How can a small protein hold a surface that mixes exposed acids, bare backbone and scattered greasy patches? Charges need partners, backbone groups need hydrogen bonds, and nonpolar rings need cover. The target posing this problem is an SRPBCC family protein, and the binder is a 72-residue minibinder.

Target sequence: MATASATIDIPASADKVWQLIGGFNSLPDWLPFIAQSELSEGGRVRSLRTADGAEVVERLRTFDDAAKTYSYSIVQAPFPATDYLATILVETQGDGARVTWSGRFAPQGVSEEEVVALFSGIYQGGLEALRANYPG

Starting binder: QDLDDDEQFEQARRRDLEQEAEDAADAGGETRRERLRRRRRRRFLNSPAGRRFLYDNFPGYSPEELDELFFP

Predicted starting complex, target first:
């Protein structure tokens, strides 16, 4: 079982950041590589389409609005991993916020290093894109 | 294991619904939320971090192809 994690500081309050990213259907609002998101199963599943046309289907596992965190698993995706569980967490950090996007997963048909690099890149790139919305 | 706490699911659903209720189409048919998504995407992809993202993940695409991909 491998892990990846990215953390970034944002010059905006945790409440303001969570307002943008806390909705399970909100990925297109802040991730430029996600073109569409549609909820199904009463909001428990999000069906995503990437900018280059790939389909990713994810299931909500936990959600805590007061703690500003949720976790999710993959139902279907073109990623070489199984047993995927990831978490987004927003915390107050001084006058701003600290966002952590982390995951655990098992490599499938690739080395551990390859799958860690894949998800580390996704998490870091996504958080950098998020921060770009908050010039400080 | 799964989302079996009705309270957690209700919190998640409420937040998604609040964001959807803030969505309003203008005279051109595009919602405010969709317009903000496009503006954020353009800002990021024109930044140094966004340029590196494109180089790393979309090698071989021309600028015109990338524009069509992200701004159809």
């Amino acid at each position: 079982m491998a892990t990846a994690s990215a953390t970034i500081d944002i010059p905006a309050s945790a409440d303001k950041v969570w307002q943008l990213i806390g909705g399970f259907n909100s990925l297109p609002d802040w991730l430029p590589f996600i073109a569409q998101s549609e909820l199904s199963e009463g909001g428990r599943v999000r069906s995503l389409r990437t900018a280059d046309g790939a389909e990713v289907v994810e299931r909500l596992r936990t959600f805590d609005d007061a703690a500003k965190t949720y976790s999710y698993s993959i139902v279907q995706a073109p990623f070489p991993a199984t047993d995927y569980l990831a978490t987004i967490l927003v915390e107050t950090q001084g006058d701003g916020a600290r966002v952590t996007w982390s995951g655990r997963f098992a490599p499938q048909g690739v080395s551990e290093e390859e799958v860690v690099a894949l998800f580390s890149g996704i998490y870091q790139g996504g958080l950098e894109a998020l921060r770009a919305n908050y010039p400080g | 294991q799964d989302l079996d706490d009705d309270e957690q699911f209700e919190q998640a659903r409420r937040r998604d619904l609040e964001q959807e209720a803030e969505d309003a189409a203008d005279a051109g048919g595009e919602t405010r939320r969709e317009r903000l998504r496009r503006r954020r995407r353009r800002r990021f992809l024109n930044s140094p971090a966004g340029r590196r993202f494109l180089y790393d993940n979309f090698p071989g695409y021309s600028p015109e192809e990338l524009d069509e991909l992200f701004f159809p």

All structures and binding effects here come from evaluating computer-built interfaces, not from measurement. Each candidate is made from the best design so far, the parent, and compared with it. Every replacement is in the binder.

What does R37A do? Arg37, in the binder's second helix, lies against the target's Pro28 and forms a salt bridge with Asp29. The replacement is predicted to weaken binding. Alanine still touches Asp29 but cannot pair with its charge, a loss that small contact gains elsewhere apparently fail to repay.

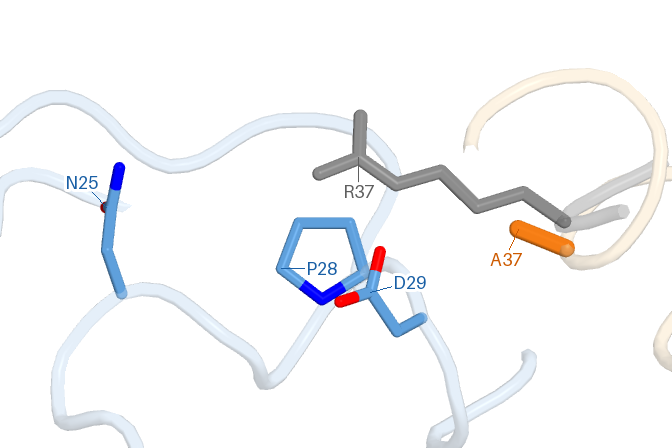
R37A near the target's Asn25, Pro28 and Asp29, with the old side chain gray, the new one orange and target residues blue. Each close-up shows one of several predicted models, with close polar atoms joined by dashes; a bond that most other predictions lack is treated as absent in the text.

How do A12M and F70I fare together? Ala12, in the first helix, rests on the target's Phe63, and Phe70, in the fourth, on its Ala51. Predicted binding is far weaker, and no reliable pose emerges. Methionine may crowd alanine's space, though the lost ring could also matter.

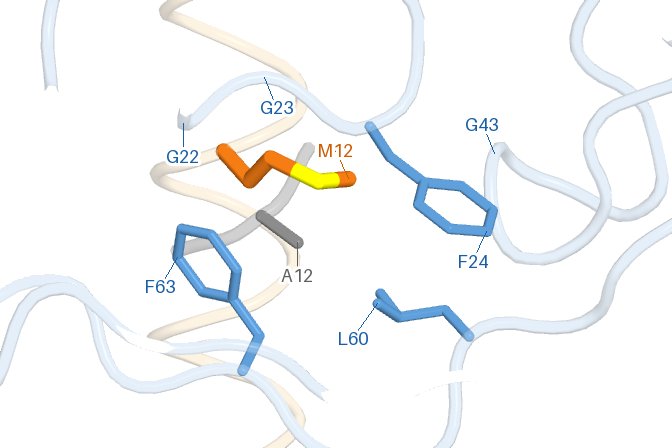
A12M beside the target's Phe24, Leu60 and Phe63.

What about Q8V with R41M? The binder's Gln8 packs against the target's Phe63 and hydrogen-bonds to its backbone, while Arg41 touches the target's Pro32. This pair is expected to weaken binding. Valine contacts Thr62 and Phe63, and methionine keeps Pro32, but the hydrogen bond and a positive charge are gone; either loss might be responsible.

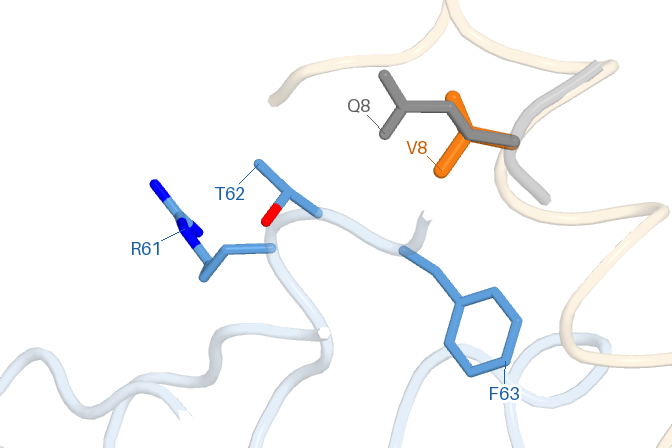
Q8V with the target's Arg61, Thr62 and Phe63.

What follows from R15P and F58I? Arg15 lies along the target's Trp18, Gly22 and Gly23 and pairs with Asp65; Phe58, in a binder loop, touches the target's Asp52. Modelled binding weakens sharply, with no dependable placement. Proline removes the charge and tends to disrupt helices, making it the likelier, though unproven, cause.

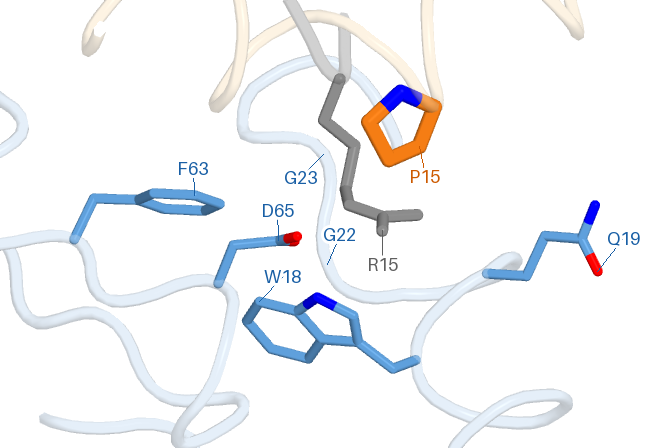
R15P near the target's Trp18, Gly22, Gly23 and Asp65.

How does the interface respond to R33Y and F44H? Both sit in the second helix, where Arg33 forms a salt bridge with the target's Asp29 and Phe44 covers its Pro32, Glu128 and Ala129. The prediction is much weaker binding and an uncertain pose. Losing a charge pair while making a nonpolar contact more polar plausibly hurts twice.

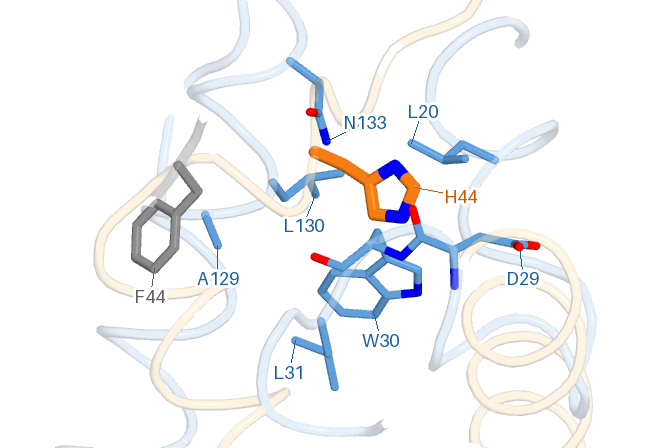
F44H laid onto the parent's pose, near the target's Asp29, Ala129 and Asn133.

And F44I with F53V? Phe44 has those same partners, and Phe53, in the third helix, meets the target's Phe33. The candidate is predicted to weaken binding greatly and finds no convincing fit. Both new residues are nonpolar, so the trouble may be their smaller, branched shapes.

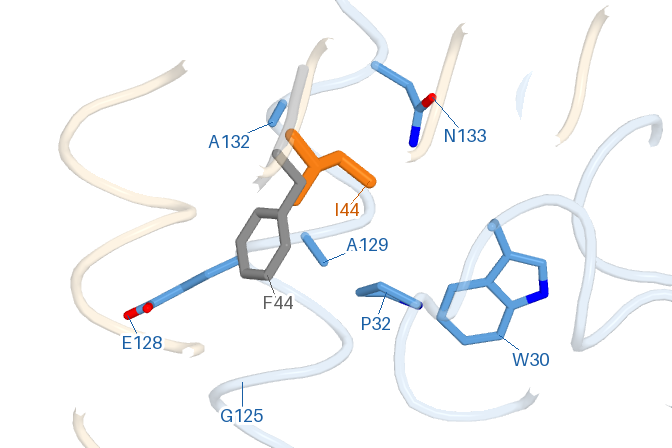
F44I among the target's Pro32, Glu128, Ala129 and Ala132.

What happens with Q19L and F53W? The binder's Gln19 hydrogen-bonds to the backbone of the target's own Gln19, and Phe53 rests on the target's Phe33. Together they are predicted to strengthen binding, and this candidate becomes the parent. Leucine trades the hydrogen bond for packing against Ser26, while tryptophan spans Pro32 and Phe33. The binder's Arg33 also gains a bond to the Asn25 backbone, though Arg41 slips from Pro32. Broader packing may explain the gain, but neither replacement can claim it alone.

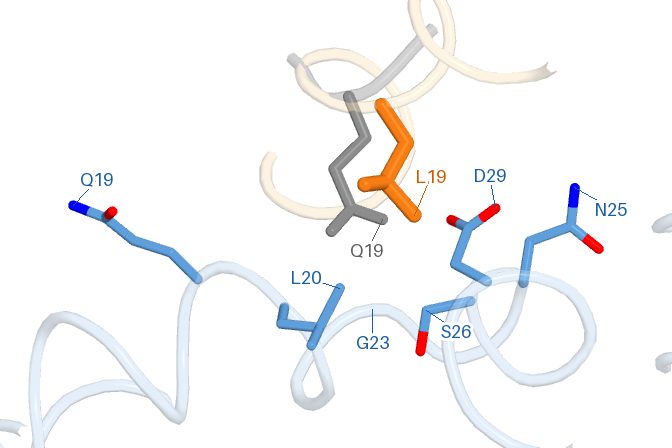
Q19L near the target's Gln19, Asn25 and Ser26.

Where do R43K and F44H lead? In this parent, Arg43 hydrogen-bonds to the backbone of the target's Ala132, and Phe44 touches Pro32, Glu128, Ala129 and Ala132. Computed binding is far weaker. Lysine preserves the bond and packs against Ala132, whereas histidine retains only the two alanines, which casts suspicion on the smaller, more polar ring.

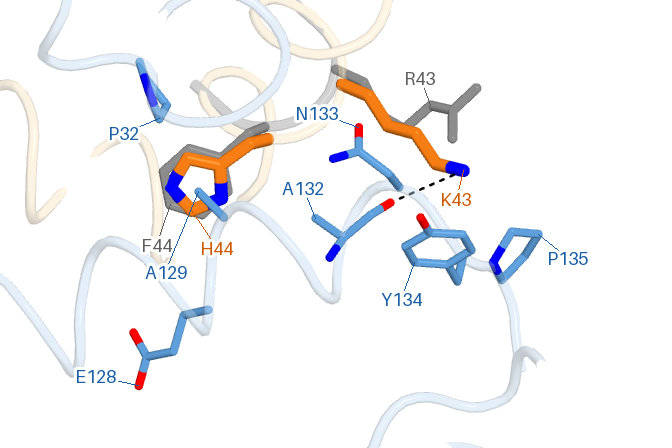
F44H and R43K by the target's Pro32, Glu128, Ala129 and Ala132.

What comes of R41T and F44M? Arg41 now only grazes the target around Pro28 and Pro32, while Phe44 fills the patch between Pro32 and Ala132. A large weakening of binding is predicted, with no trustworthy pose. Flexible methionine may substitute poorly for a flat ring, although threonine could share the blame.

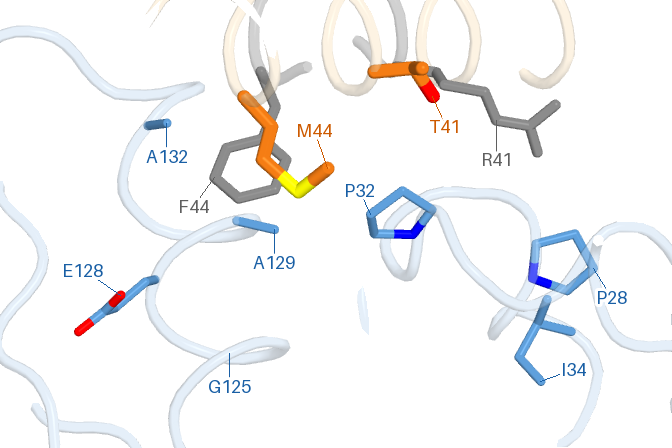
F44M and R41T near the target's Pro28, Pro32, Ala129 and Ala132.

What does A12T do on its own? Ala12 still sits against the target's Phe63. Threonine is predicted to weaken binding. It reaches Leu60 as well, but the binder's Arg15 loses contact with Gly23. A branched, polar side chain probably suits this tight helical position less well.

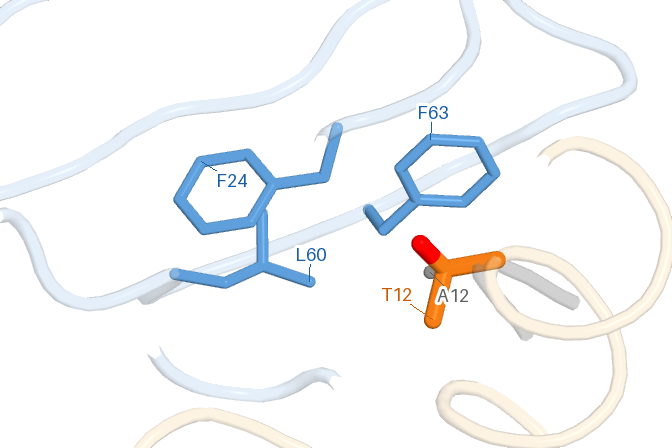
A12T with the target's Phe24, Leu60 and Phe63.

How about D4S with L69M? Asp4, in the binder's opening loop, has no lasting target contact, and Leu69, in the fourth helix, merely brushes the target's Ala51 and Asp52. Predicted binding strengthens, so both carry forward into a new parent. Methionine settles against those two residues, serine remains unengaged, and a salt bridge between the binder's Asp6 and the target's Arg44 disappears. Methionine's reach may help, but removing an acid could contribute too.

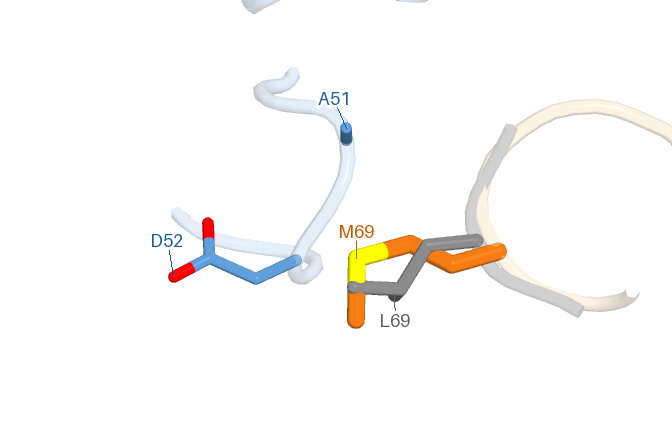
L69M beside the target's Ala51 and Asp52.

What if A12G removes the methyl group that meets the target's Phe63? The model predicts weaker binding. Glycine hardly reaches the ring and is a poor helix former. Taken with the threonine and methionine candidates, this suggests that alanine is about the size the space allows.

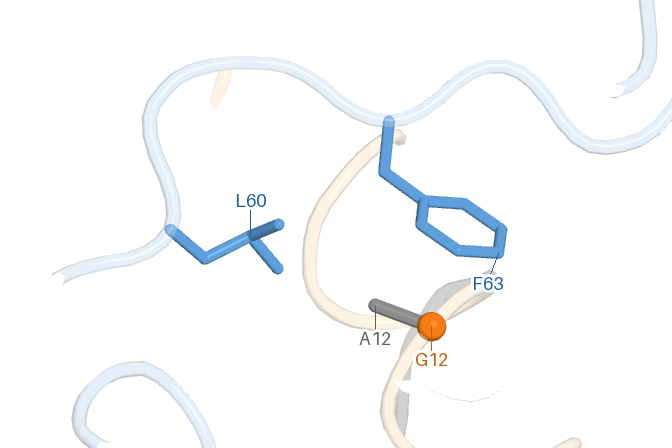
A12G near the target's Leu60 and Phe63.

What do R33Q and M69Q bring? Arg33 engages the target's Asp29 and the Asn25 backbone, and Met69 lies on its Ala51 and Asp52. They are expected to weaken binding severely, and the pose becomes uncertain. Glutamine offers neither arginine's charge nor methionine's greasy surface, so either replacement could be at fault.

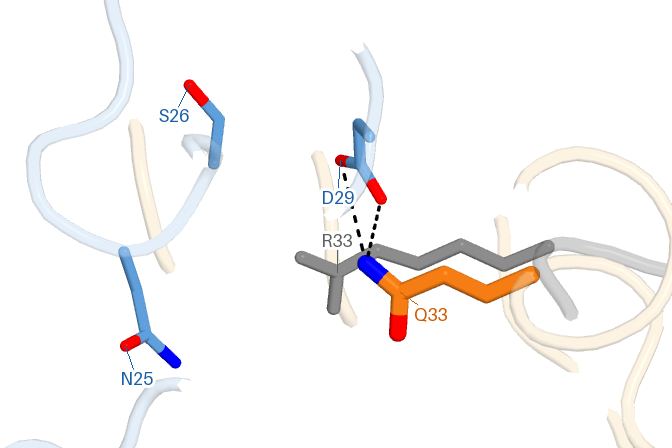
R33Q by the target's Asn25, Ser26 and Asp29.

How do R13K and F44R compare with the parent? Arg13, in the first helix, skims the target's Gly42, while Phe44 covers Pro32, Glu128, Ala129 and Ala132. Binding is predicted to weaken greatly, with no settled arrangement. Despite the nearby acid, placing a charge against proline and alanines seems costlier than exchanging two bases at the rim.

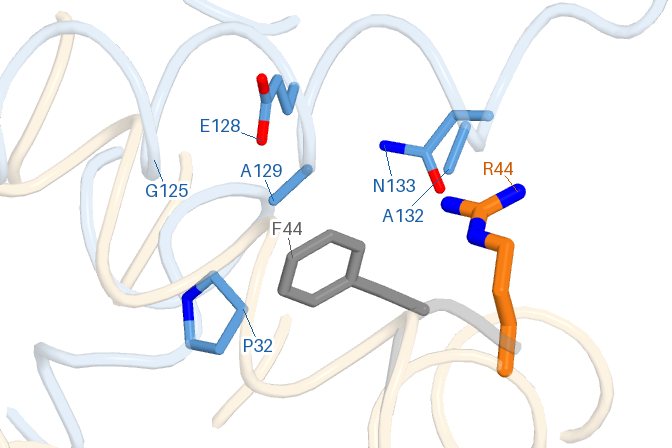
F44R laid onto the parent's pose, among the target's Pro32, Glu128, Ala129 and Ala132.

What results from D16E and W53F? Asp16 hydrogen-bonds to the backbone of the target's Phe24 and Asn25 and touches Gly23 and Leu39; Trp53 covers its Pro32 and Phe33. Modelled binding becomes much weaker. Glutamate keeps all of aspartate's contacts, and phenylalanine loses only Pro32, so contacts explain little of so large a drop. The longer acid may strain the fit.

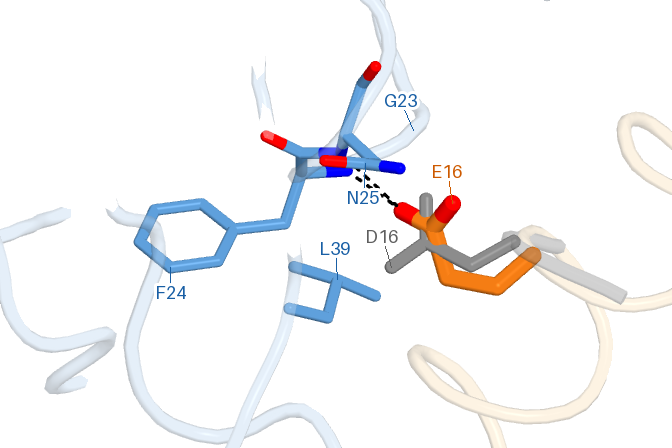
D16E with the target's Gly23, Phe24, Asn25 and Leu39.

What does R41K do? Arg41 makes only glancing contact with the target's Pro28, Pro32 and Ile34. Lysine is predicted to strengthen binding and is kept. It packs against Pro32, perhaps because its slimmer tip fits more easily. Unlike the earlier methionine, which also reached Pro32, it preserves the positive charge.

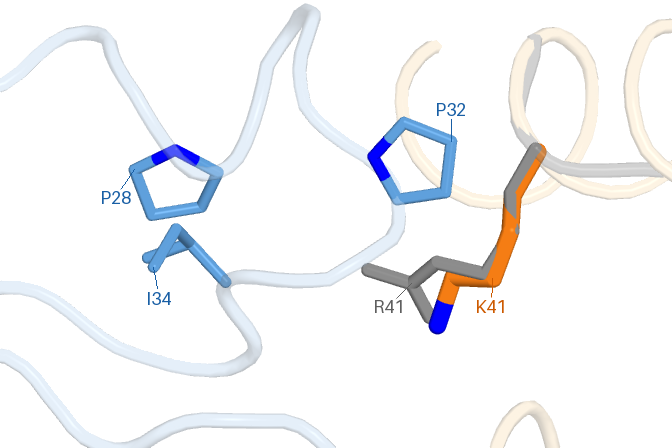
R41K near the target's Pro28, Pro32 and Ile34.

That candidate is the best overall. It carries D4S, Q19L, R41K, F53W and L69M, has a confidently modelled interface, and is predicted to bind far more strongly than the starting design.

Final binder: QDLSDDEQFEQARRRDLELEAEDAADAGGETRRERLRRRRKRRFLNSPAGRRWLYDNFPGYSPEELDEMFFP

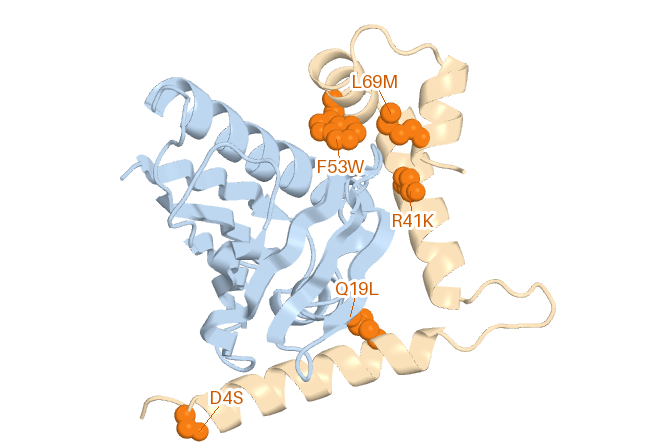
The final complex, with the target pale blue, the binder pale orange and side chains that differ from the start as orange spheres.

What, then, does this target want? Along the binder's first helix, the predictions favor Gln8 bonding to the target's Phe63 backbone, little Ala12 against that ring, Arg15 paired with Asp65, and short Asp16 at the Phe24 and Asn25 backbone. Along the second, they favor Arg33 and Arg37 facing the target's Asp29, Lys41 on Pro32, and Phe44 over the patch from Pro32 to Ala132. Nonpolar Leu19, Trp53 and Met69 add packing at the target's Ser26, Phe33 and Ala51, respectively.

They disfavor stripping charge from Asp29's partners, proline in the first helix, and making position 12 larger or smaller. Every candidate lacking Phe44 also has much weaker predicted binding, although each carries a second replacement. The evidence is most direct at binder positions 12, 37 and 41, where replacements are tested singly.